The target is a BFN domain-containing protein from Actinomycetota.

Target sequence: MIEMKIINVQEVLPTNVPVVILQEESGNRLLPIFIGRPEATAIGLSLANQDPPRPMTHDLLATIVELLGFKVERIEITELREKTFFADIYFRGPNGVEVVSSRPSDALAIAVRTGATIYADEGVMDQASYLAEEEDTLSETQIDDFRDFLDSVNPDDFA

Starting binder: NLRINLIIAFILFPGQKDRIREIIRRLREAEDSGDDEEKEKLRKELHEAFYELYMKMKDIFEDPEFREKARDGEVDPPAFARKR

Co-folded model of the target and the binder:
Amino acid sequence: MIEMKIINVQEVLPTNVPVVILQEESGNRLLPIFIGRPEATAIGLSLANQDPPRPMTHDLLATIVELLGFKVERIEITELREKTFFADIYFRGPNGVEVVSSRPSDALAIAVRTGATIYADEGVMDQASYLAEEEDTLSETQIDDFRDFLDSVNPDDFA
Amino acid sequence: NLRINLIIAFILFPGQKDRIREIIRRLREAEDSGDDEEKEKLRKELHEAFYELYMKMKDIFEDPEFREKARDGEVDPPAFARKR
């Protein structure tokens, strides 16, 4: 198991599909996971320390877990099978550990709210991770060229 | 964050990454030498390369199977890119 951190959640142009990007705590491999918008919103609000006026589903889940006397100990992204990532959530309770299968997006939304440690299996990283190249820095001019290109396409293509 | 958007696109399409990086390298050389004709040619090539990358990304993201699996929070995008 490799310890991971969430480094970003954002929408990816052109169609604004949400992605969460994980990085090794002690390395430079990235694990991008494309996720649903409700879950991306839940992760993004928590990372930005923005509390909605009413608790959202993942806030309520974290509250119920704590009310029942459990602690979210960790999550593990355990498998990539048939284009699909799988995760487990480890709950520490009064009588030991309980494990619940979960989508990675939900497990991550819970982890950011509870402070649970995030892990990825080495097999998952071997199959789906990418090196963050230290020299793969696009200059501001080159990012501006990309921005100018994006402005030159019809804005309706982003709907 | 446009930088991260490009990183994701390059992860999905490493051949386009190599192409765009080479065009950028040549454009930097043309800027240093003041070769205005080569600069204009390379800016057009860069625009075409970005357009192709944009269309490849759009094709993956509009795939119904991809959209269904992404809504479930479970998707490995490179598996969809390899069909393109």

Every structure and every effect on binding here is a computational prediction, not a measurement.

Introduced into the starting binder, our first template, arginine 43 to lysine, leucine 46 to tyrosine and glycine 73 to asparagine produce a predicted loss in binding. Lys43 drops arginine's salt bridge to target Asp145, although Tyr46 still rests against that residue. A salt bridge to target Lys83 also disappears, so lost charge pairing may contribute.

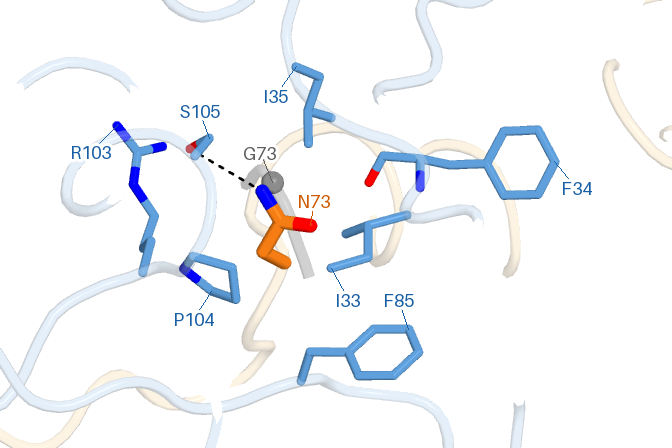
Glycine 73 to asparagine near target Phe34 and Pro104, with the old residue gray, the new orange and the target blue. Throughout, dashed lines are the polar contacts of just the one model drawn; some don't hold up in repeat predictions, and the text doesn't count them.

According to the model, leucine 2 to valine, lysine 17 to asparagine and glutamate 74 to tyrosine sharply decrease binding. In the template, Leu2 lies against target Ile143 and Phe146, Lys17 pairs with target Glu133, and Glu74 meets target Arg103. The mutant cannot be placed reliably, leaving the cause open.

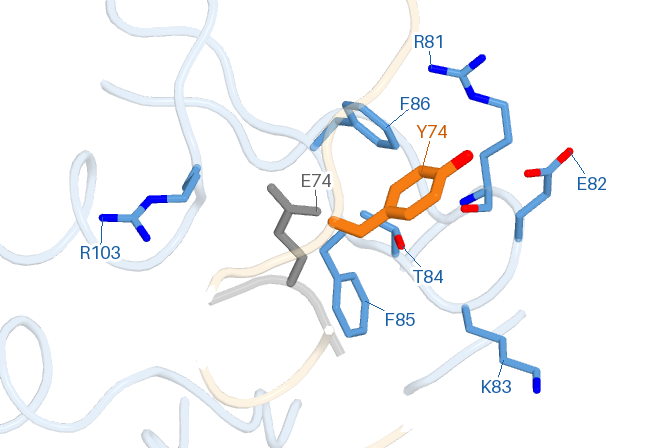
Glutamate 74 to tyrosine, overlaid on the template's pose near target Thr84, Phe85 and Arg103.

Predicted affinity after phenylalanine 50 to leucine, phenylalanine 61 to histidine and alanine 79 to valine is greatly reduced. No dependable complex emerges, but both original rings cover hydrophobic target patches: Phe146 and Phe149 for position 50, Val12, Val17 and Phe34 for position 61. Smaller or more polar replacements may cover them poorly.

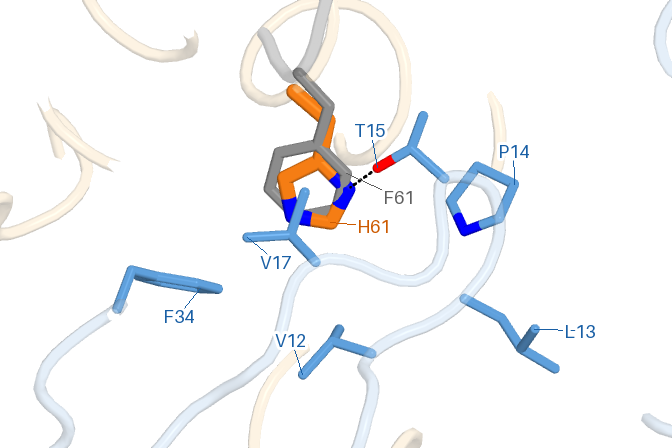
Phenylalanine 61 to histidine among target Val12, Val17 and Phe34.

With arginine 3 to phenylalanine, isoleucine 8 to phenylalanine and valine 75 to glycine in place, the design is expected to bind far worse. Its placement is uncertain. Phenylalanine cannot supply Arg3's hydrogen bond to the target's Leu138 backbone, and glycine may loosen the binder loop that pairs with target Phe34.

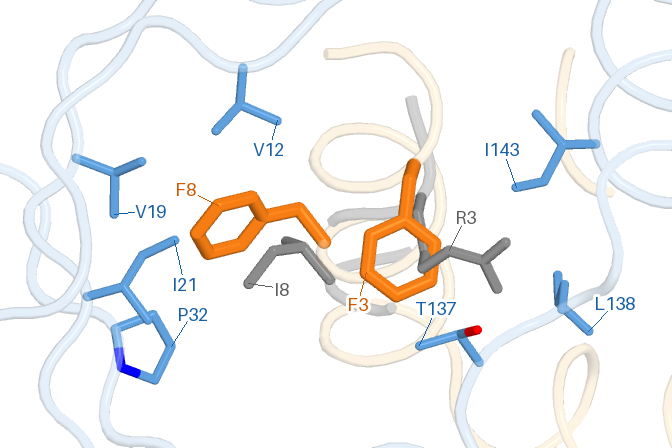
Isoleucine 8 and arginine 3, each to phenylalanine, near target Val12, Ile21 and Leu138.

Against the template, isoleucine 4 to phenylalanine, lysine 17 to leucine and methionine 57 to leucine lower computed affinity steeply. The original residues touch target Gln10, Glu133 and Pro14, respectively. Leucine cannot keep Lys17's salt bridge, but without a trustworthy structure no single mutation can be blamed.

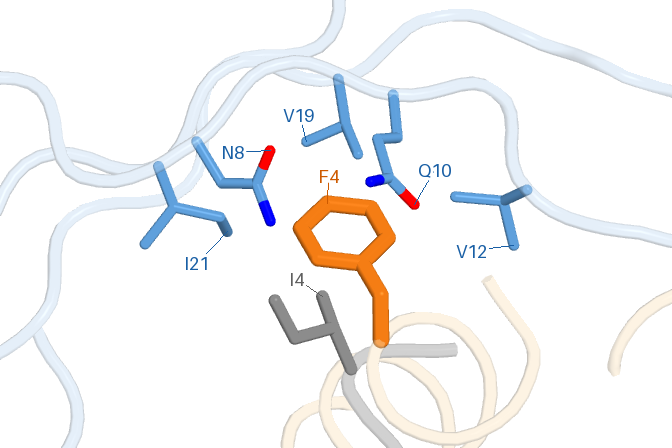
Isoleucine 4 to phenylalanine beside target Gln10 and Ile21.

Introducing leucine 6 to valine, alanine 70 to tyrosine and aspartate 76 to asparagine produces a loss in modelled binding. Val6, on the first helix, no longer reaches target Leu138, and Asn76 leaves target Leu80. Tyr70 finds new packing against target Val17, Phe34 and Ile35, apparently too little to compensate.

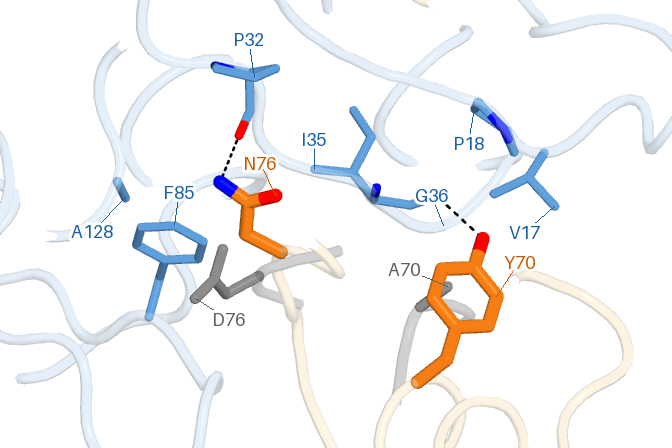
Aspartate 76 to asparagine and alanine 70 to tyrosine near target Pro32, Ile35 and Phe85.

In the model, tyrosine 54 to leucine, glutamate 74 to aspartate and aspartate 76 to alanine increase binding. Leu54, on the third helix, trades target Leu150 for Phe146. In the binder's loop, the shorter Asp74 leaves target Thr84 and Arg103 to hydrogen-bond with the backbone and side chain of target Ser105. That serine sits near the start of a helix, where exposed backbone NH groups typically welcome a carboxylate. Ala76 keeps the backbone bond to target Lys83. All three mutations enter the template, sharing the credit.

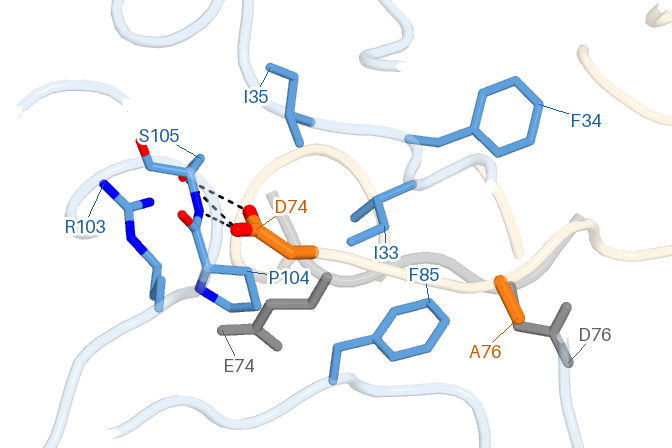
Glutamate 74 to aspartate and aspartate 76 to alanine near target Phe85, Pro104 and Ser105.

Expected affinity after isoleucine 7 to glutamine, isoleucine 24 to glutamate and histidine 47 to aspartate is reduced. Gln7 only grazes target Leu138, where isoleucine nestled, so lost hydrophobic contact is one possible cause. Glu24 hydrogen-bonds to target Gln142 but approaches the like-charged Asp145, while Asp47 stays against target Phe149.

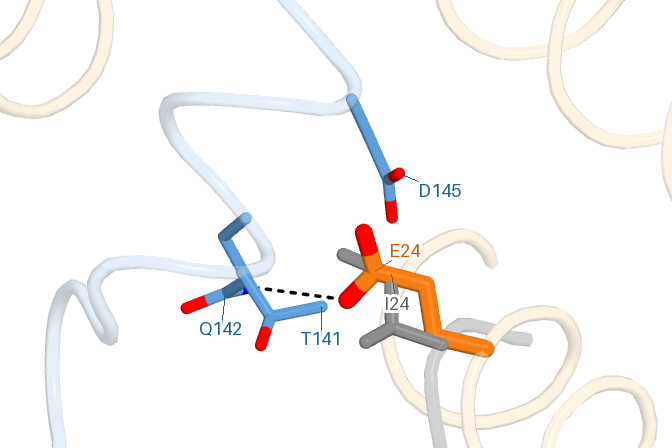
Isoleucine 24 to glutamate beside target Gln142 and Asp145.

Carrying leucine 2 to glutamine, arginine 28 to histidine and tyrosine 51 to valine, the design is predicted to bind worse. Gln2 loses target Arg147 and puts a polar group against the target's greasy Phe146 and Leu150. His28 gives up a salt bridge to target Asp145. Either could matter, while the smaller Val51 retains its partners.

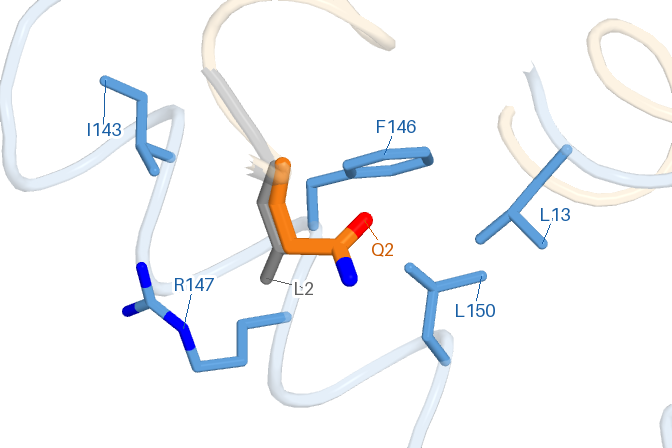
Leucine 2 to glutamine near target Phe146, Arg147 and Leu150.

Relative to the template, asparagine 1 to serine, arginine 21 to glutamine and isoleucine 24 to glutamate keep predicted affinity near baseline. Position 1 bonds to target Gln10 through its backbone, which serine preserves, and position 21 hardly meets the target. Glu24 seems tolerable here, shifting suspicion for the earlier loss toward its companions. The template stays.

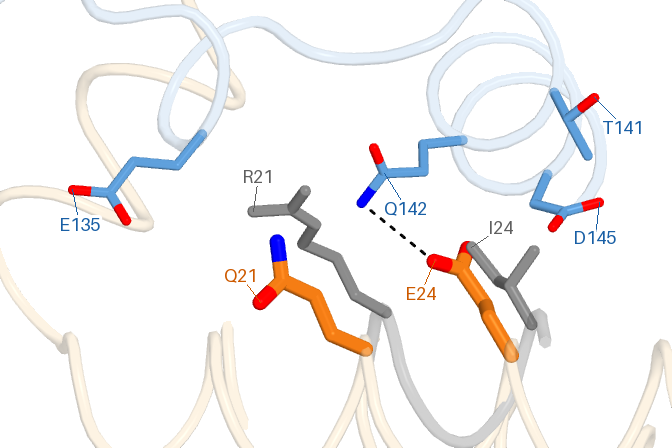
Isoleucine 24 to glutamate and arginine 21 to glutamine near target Gln142 and Asp145.

Added to the template, arginine 28 to lysine, phenylalanine 61 to tryptophan and aspartate 72 to serine produce a computed loss in binding. Lys28 keeps its charge yet loses the bridge to target Asp145. Trp61 retains phenylalanine's partners, but binder Phe66 parts from target Val17, perhaps crowded by the larger ring.

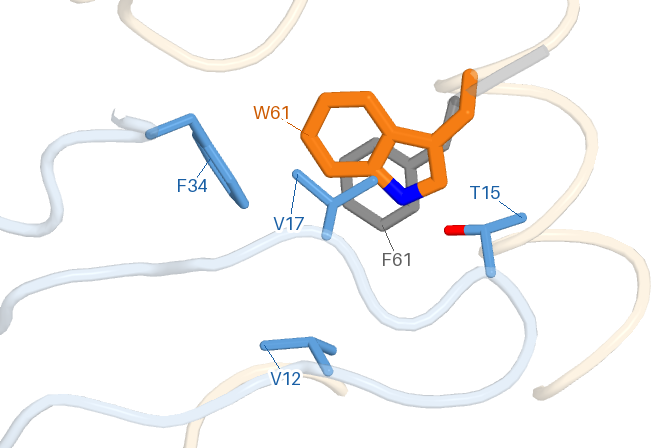
Phenylalanine 61 to tryptophan among target Thr15, Val17 and Phe34.

The model suggests that isoleucine 11 to tyrosine, glycine 73 to phenylalanine and arginine 82 to leucine leave binding essentially unaffected. Tyr11 still leans on target Tyr130, and the other two positions make little contact before or after, which may explain their tolerance. None is carried forward.

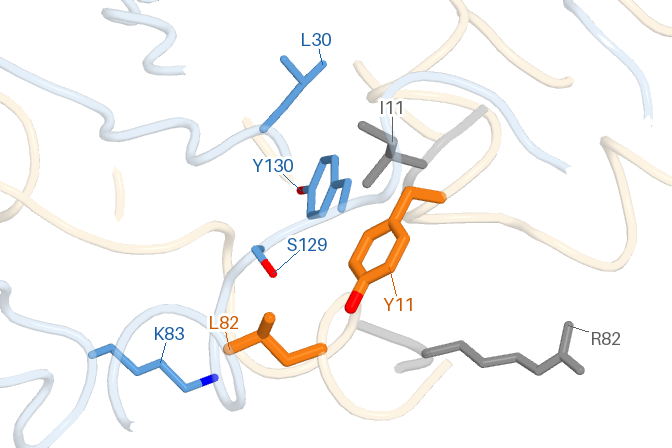
Isoleucine 11 to tyrosine and arginine 82 to leucine near target Tyr130.

Modelled affinity after methionine 55 to leucine, phenylalanine 61 to aspartate and aspartate 74 to lysine is drastically reduced, and no reliable arrangement emerges. Met55 had touched target Phe158. The likelier problems are a charge facing target Val17 and Phe34 from position 61, and a lysine unable to accept Asp74's hydrogen bonds from target Ser105.

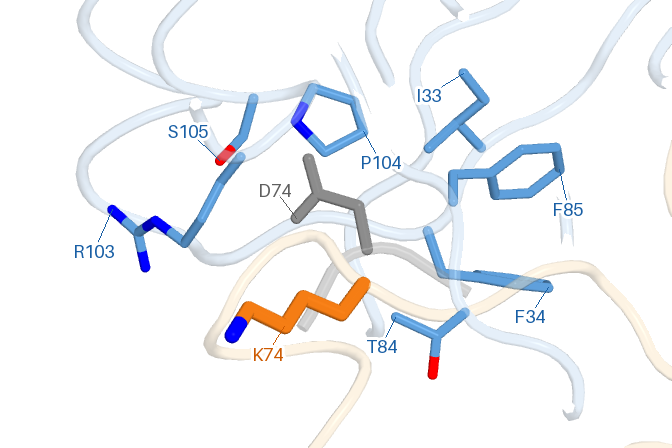
Aspartate 74 to lysine near target Arg103, Pro104 and Ser105.

With arginine 21 to glutamine, alanine 70 to valine and proline 78 to glutamate in place, the design is expected to bind better. Val70, on the fourth helix, settles against target Ile35, which alanine only brushed. Binder Phe61 also gains target Val12 and Pro14. Gln21 and Glu78 remain peripheral, so fuller hydrophobic packing is a plausible explanation, though no mutation is tested alone. All three join the template.

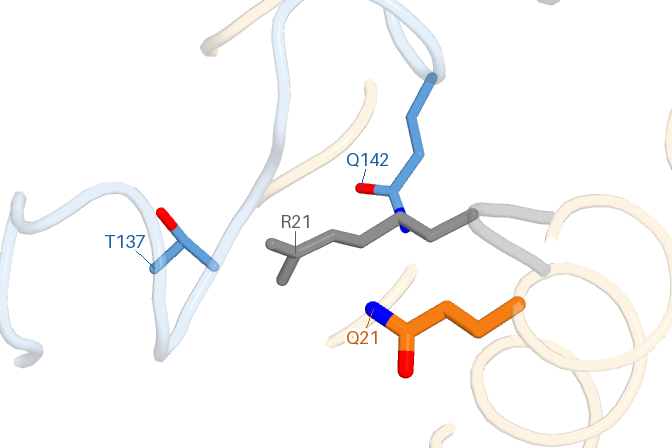
Arginine 21 to glutamine near target Thr137 and Gln142.

From this new baseline, asparagine 1 to serine, isoleucine 7 to glutamine and histidine 47 to aspartate lower predicted affinity sharply. All three keep their target partners, Gln10, Leu138 and Phe149, so their own contacts do not explain the drop. Elsewhere, binder Ile8 loses target Val12 and binder Phe61 loses target Pro14.

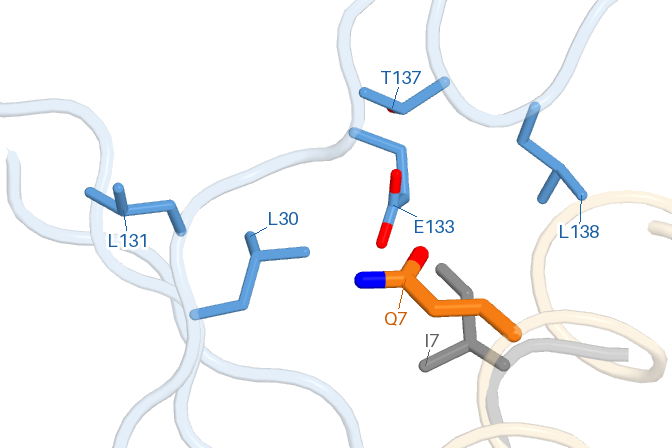
Isoleucine 7 to glutamine near target Leu30 and Leu138.

Introducing leucine 27 to isoleucine, histidine 47 to aspartate and lysine 56 to aspartate produces little net change in computed binding, and the template stands. Positions 27 and 56 make no lasting contact, and Asp47 still meets target Phe149. With Ser1 and Asp47 each tolerated in another design, Gln7 becomes the leading suspect in both losses that included it.

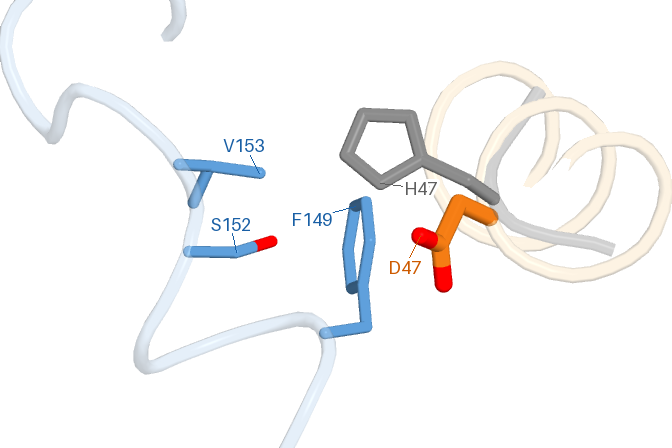
Histidine 47 to aspartate beside target Phe149 and Ser152.

According to the prediction, leucine 2 to isoleucine, lysine 69 to glycine and proline 77 to glutamate greatly decrease binding. Ile2 keeps leucine's partners, but Glu77 surrenders proline's packing against target Pro32 and Phe34, and binder Ile8 also loses Phe34. Uncovering that patch may be costly, and glycine could destabilize the binder's fourth helix.

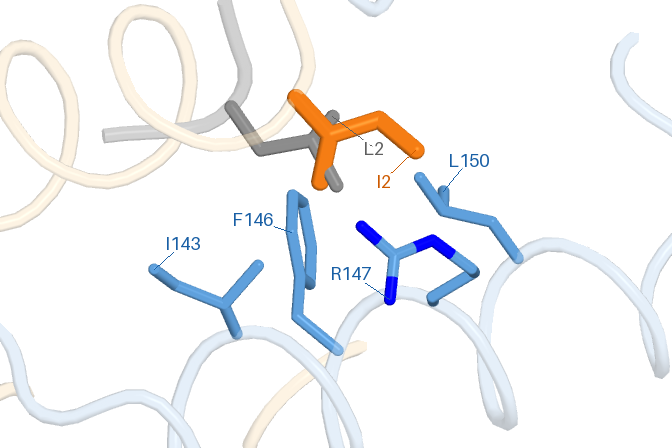
Leucine 2 to isoleucine near target Phe146, Arg147 and Leu150.

Computed affinity after isoleucine 4 to asparagine, phenylalanine 50 to isoleucine and lysine 58 to methionine is much reduced. Asn4 exchanges packing on target Asn8, Gln10 and Ile21 for a backbone hydrogen bond. Ile50 picks up target Leu138 but loses Asp145 and Phe149, while Met58 shifts from target Thr15 to Pro14. Poorer packing on separate patches may add up.

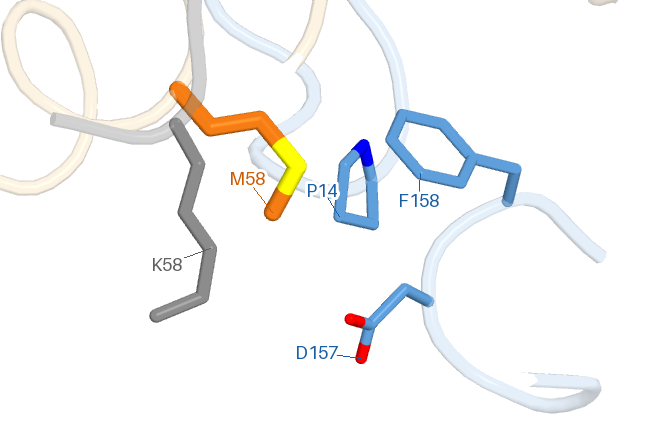
Lysine 58 to methionine near target Pro14 and Phe158, with the template overlaid on the new pose.

The best design overall carries Gln21, Leu54, Val70, Asp74, Ala76 and Glu78. Its interface is confidently modelled, and it is predicted to bind far better than the start.

Final binder: NLRINLIIAFILFPGQKDRIQEIIRRLREAEDSGDDEEKEKLRKELHEAFYELLMKMKDIFEDPEFREKVRDGDVAPEAFARKR

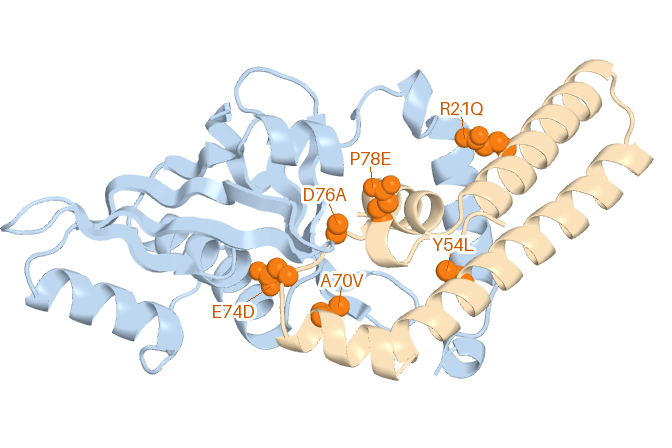
The final complex, with the target pale blue, the binder pale orange and the mutated side chains as orange spheres.

The predictions favor a binder that covers two hydrophobic regions. Binder Leu2, Leu6, Ile7, Phe50 and Leu54 gather around target Leu138, Phe146, Phe149 and Leu150. Binder Ile4, Ile8, Phe61, Val70 and Pro77 cover the target's strands around Val12, Ile21, Phe34 and Ile35. Phenylalanine appears to suit positions 50 and 61, with aliphatic side chains at the others.

The favored polar anchors are a short aspartate at 74 for target Ser105, arginine at 28 for target Asp145, and arginine at 3 for the target's Leu138 backbone. The backbone of binder residues 74 to 76 also pairs with target Phe85, Phe34 and Lys83.

Because mutations came in groups, these preferences remain inferences. The predictions argue against polar residues at 2, 4, 7, 61 or 77, against replacing either phenylalanine, and against tyrosine or lysine at 74. They leave more freedom at binder positions 1, 11, 21, 27, 56 and 82.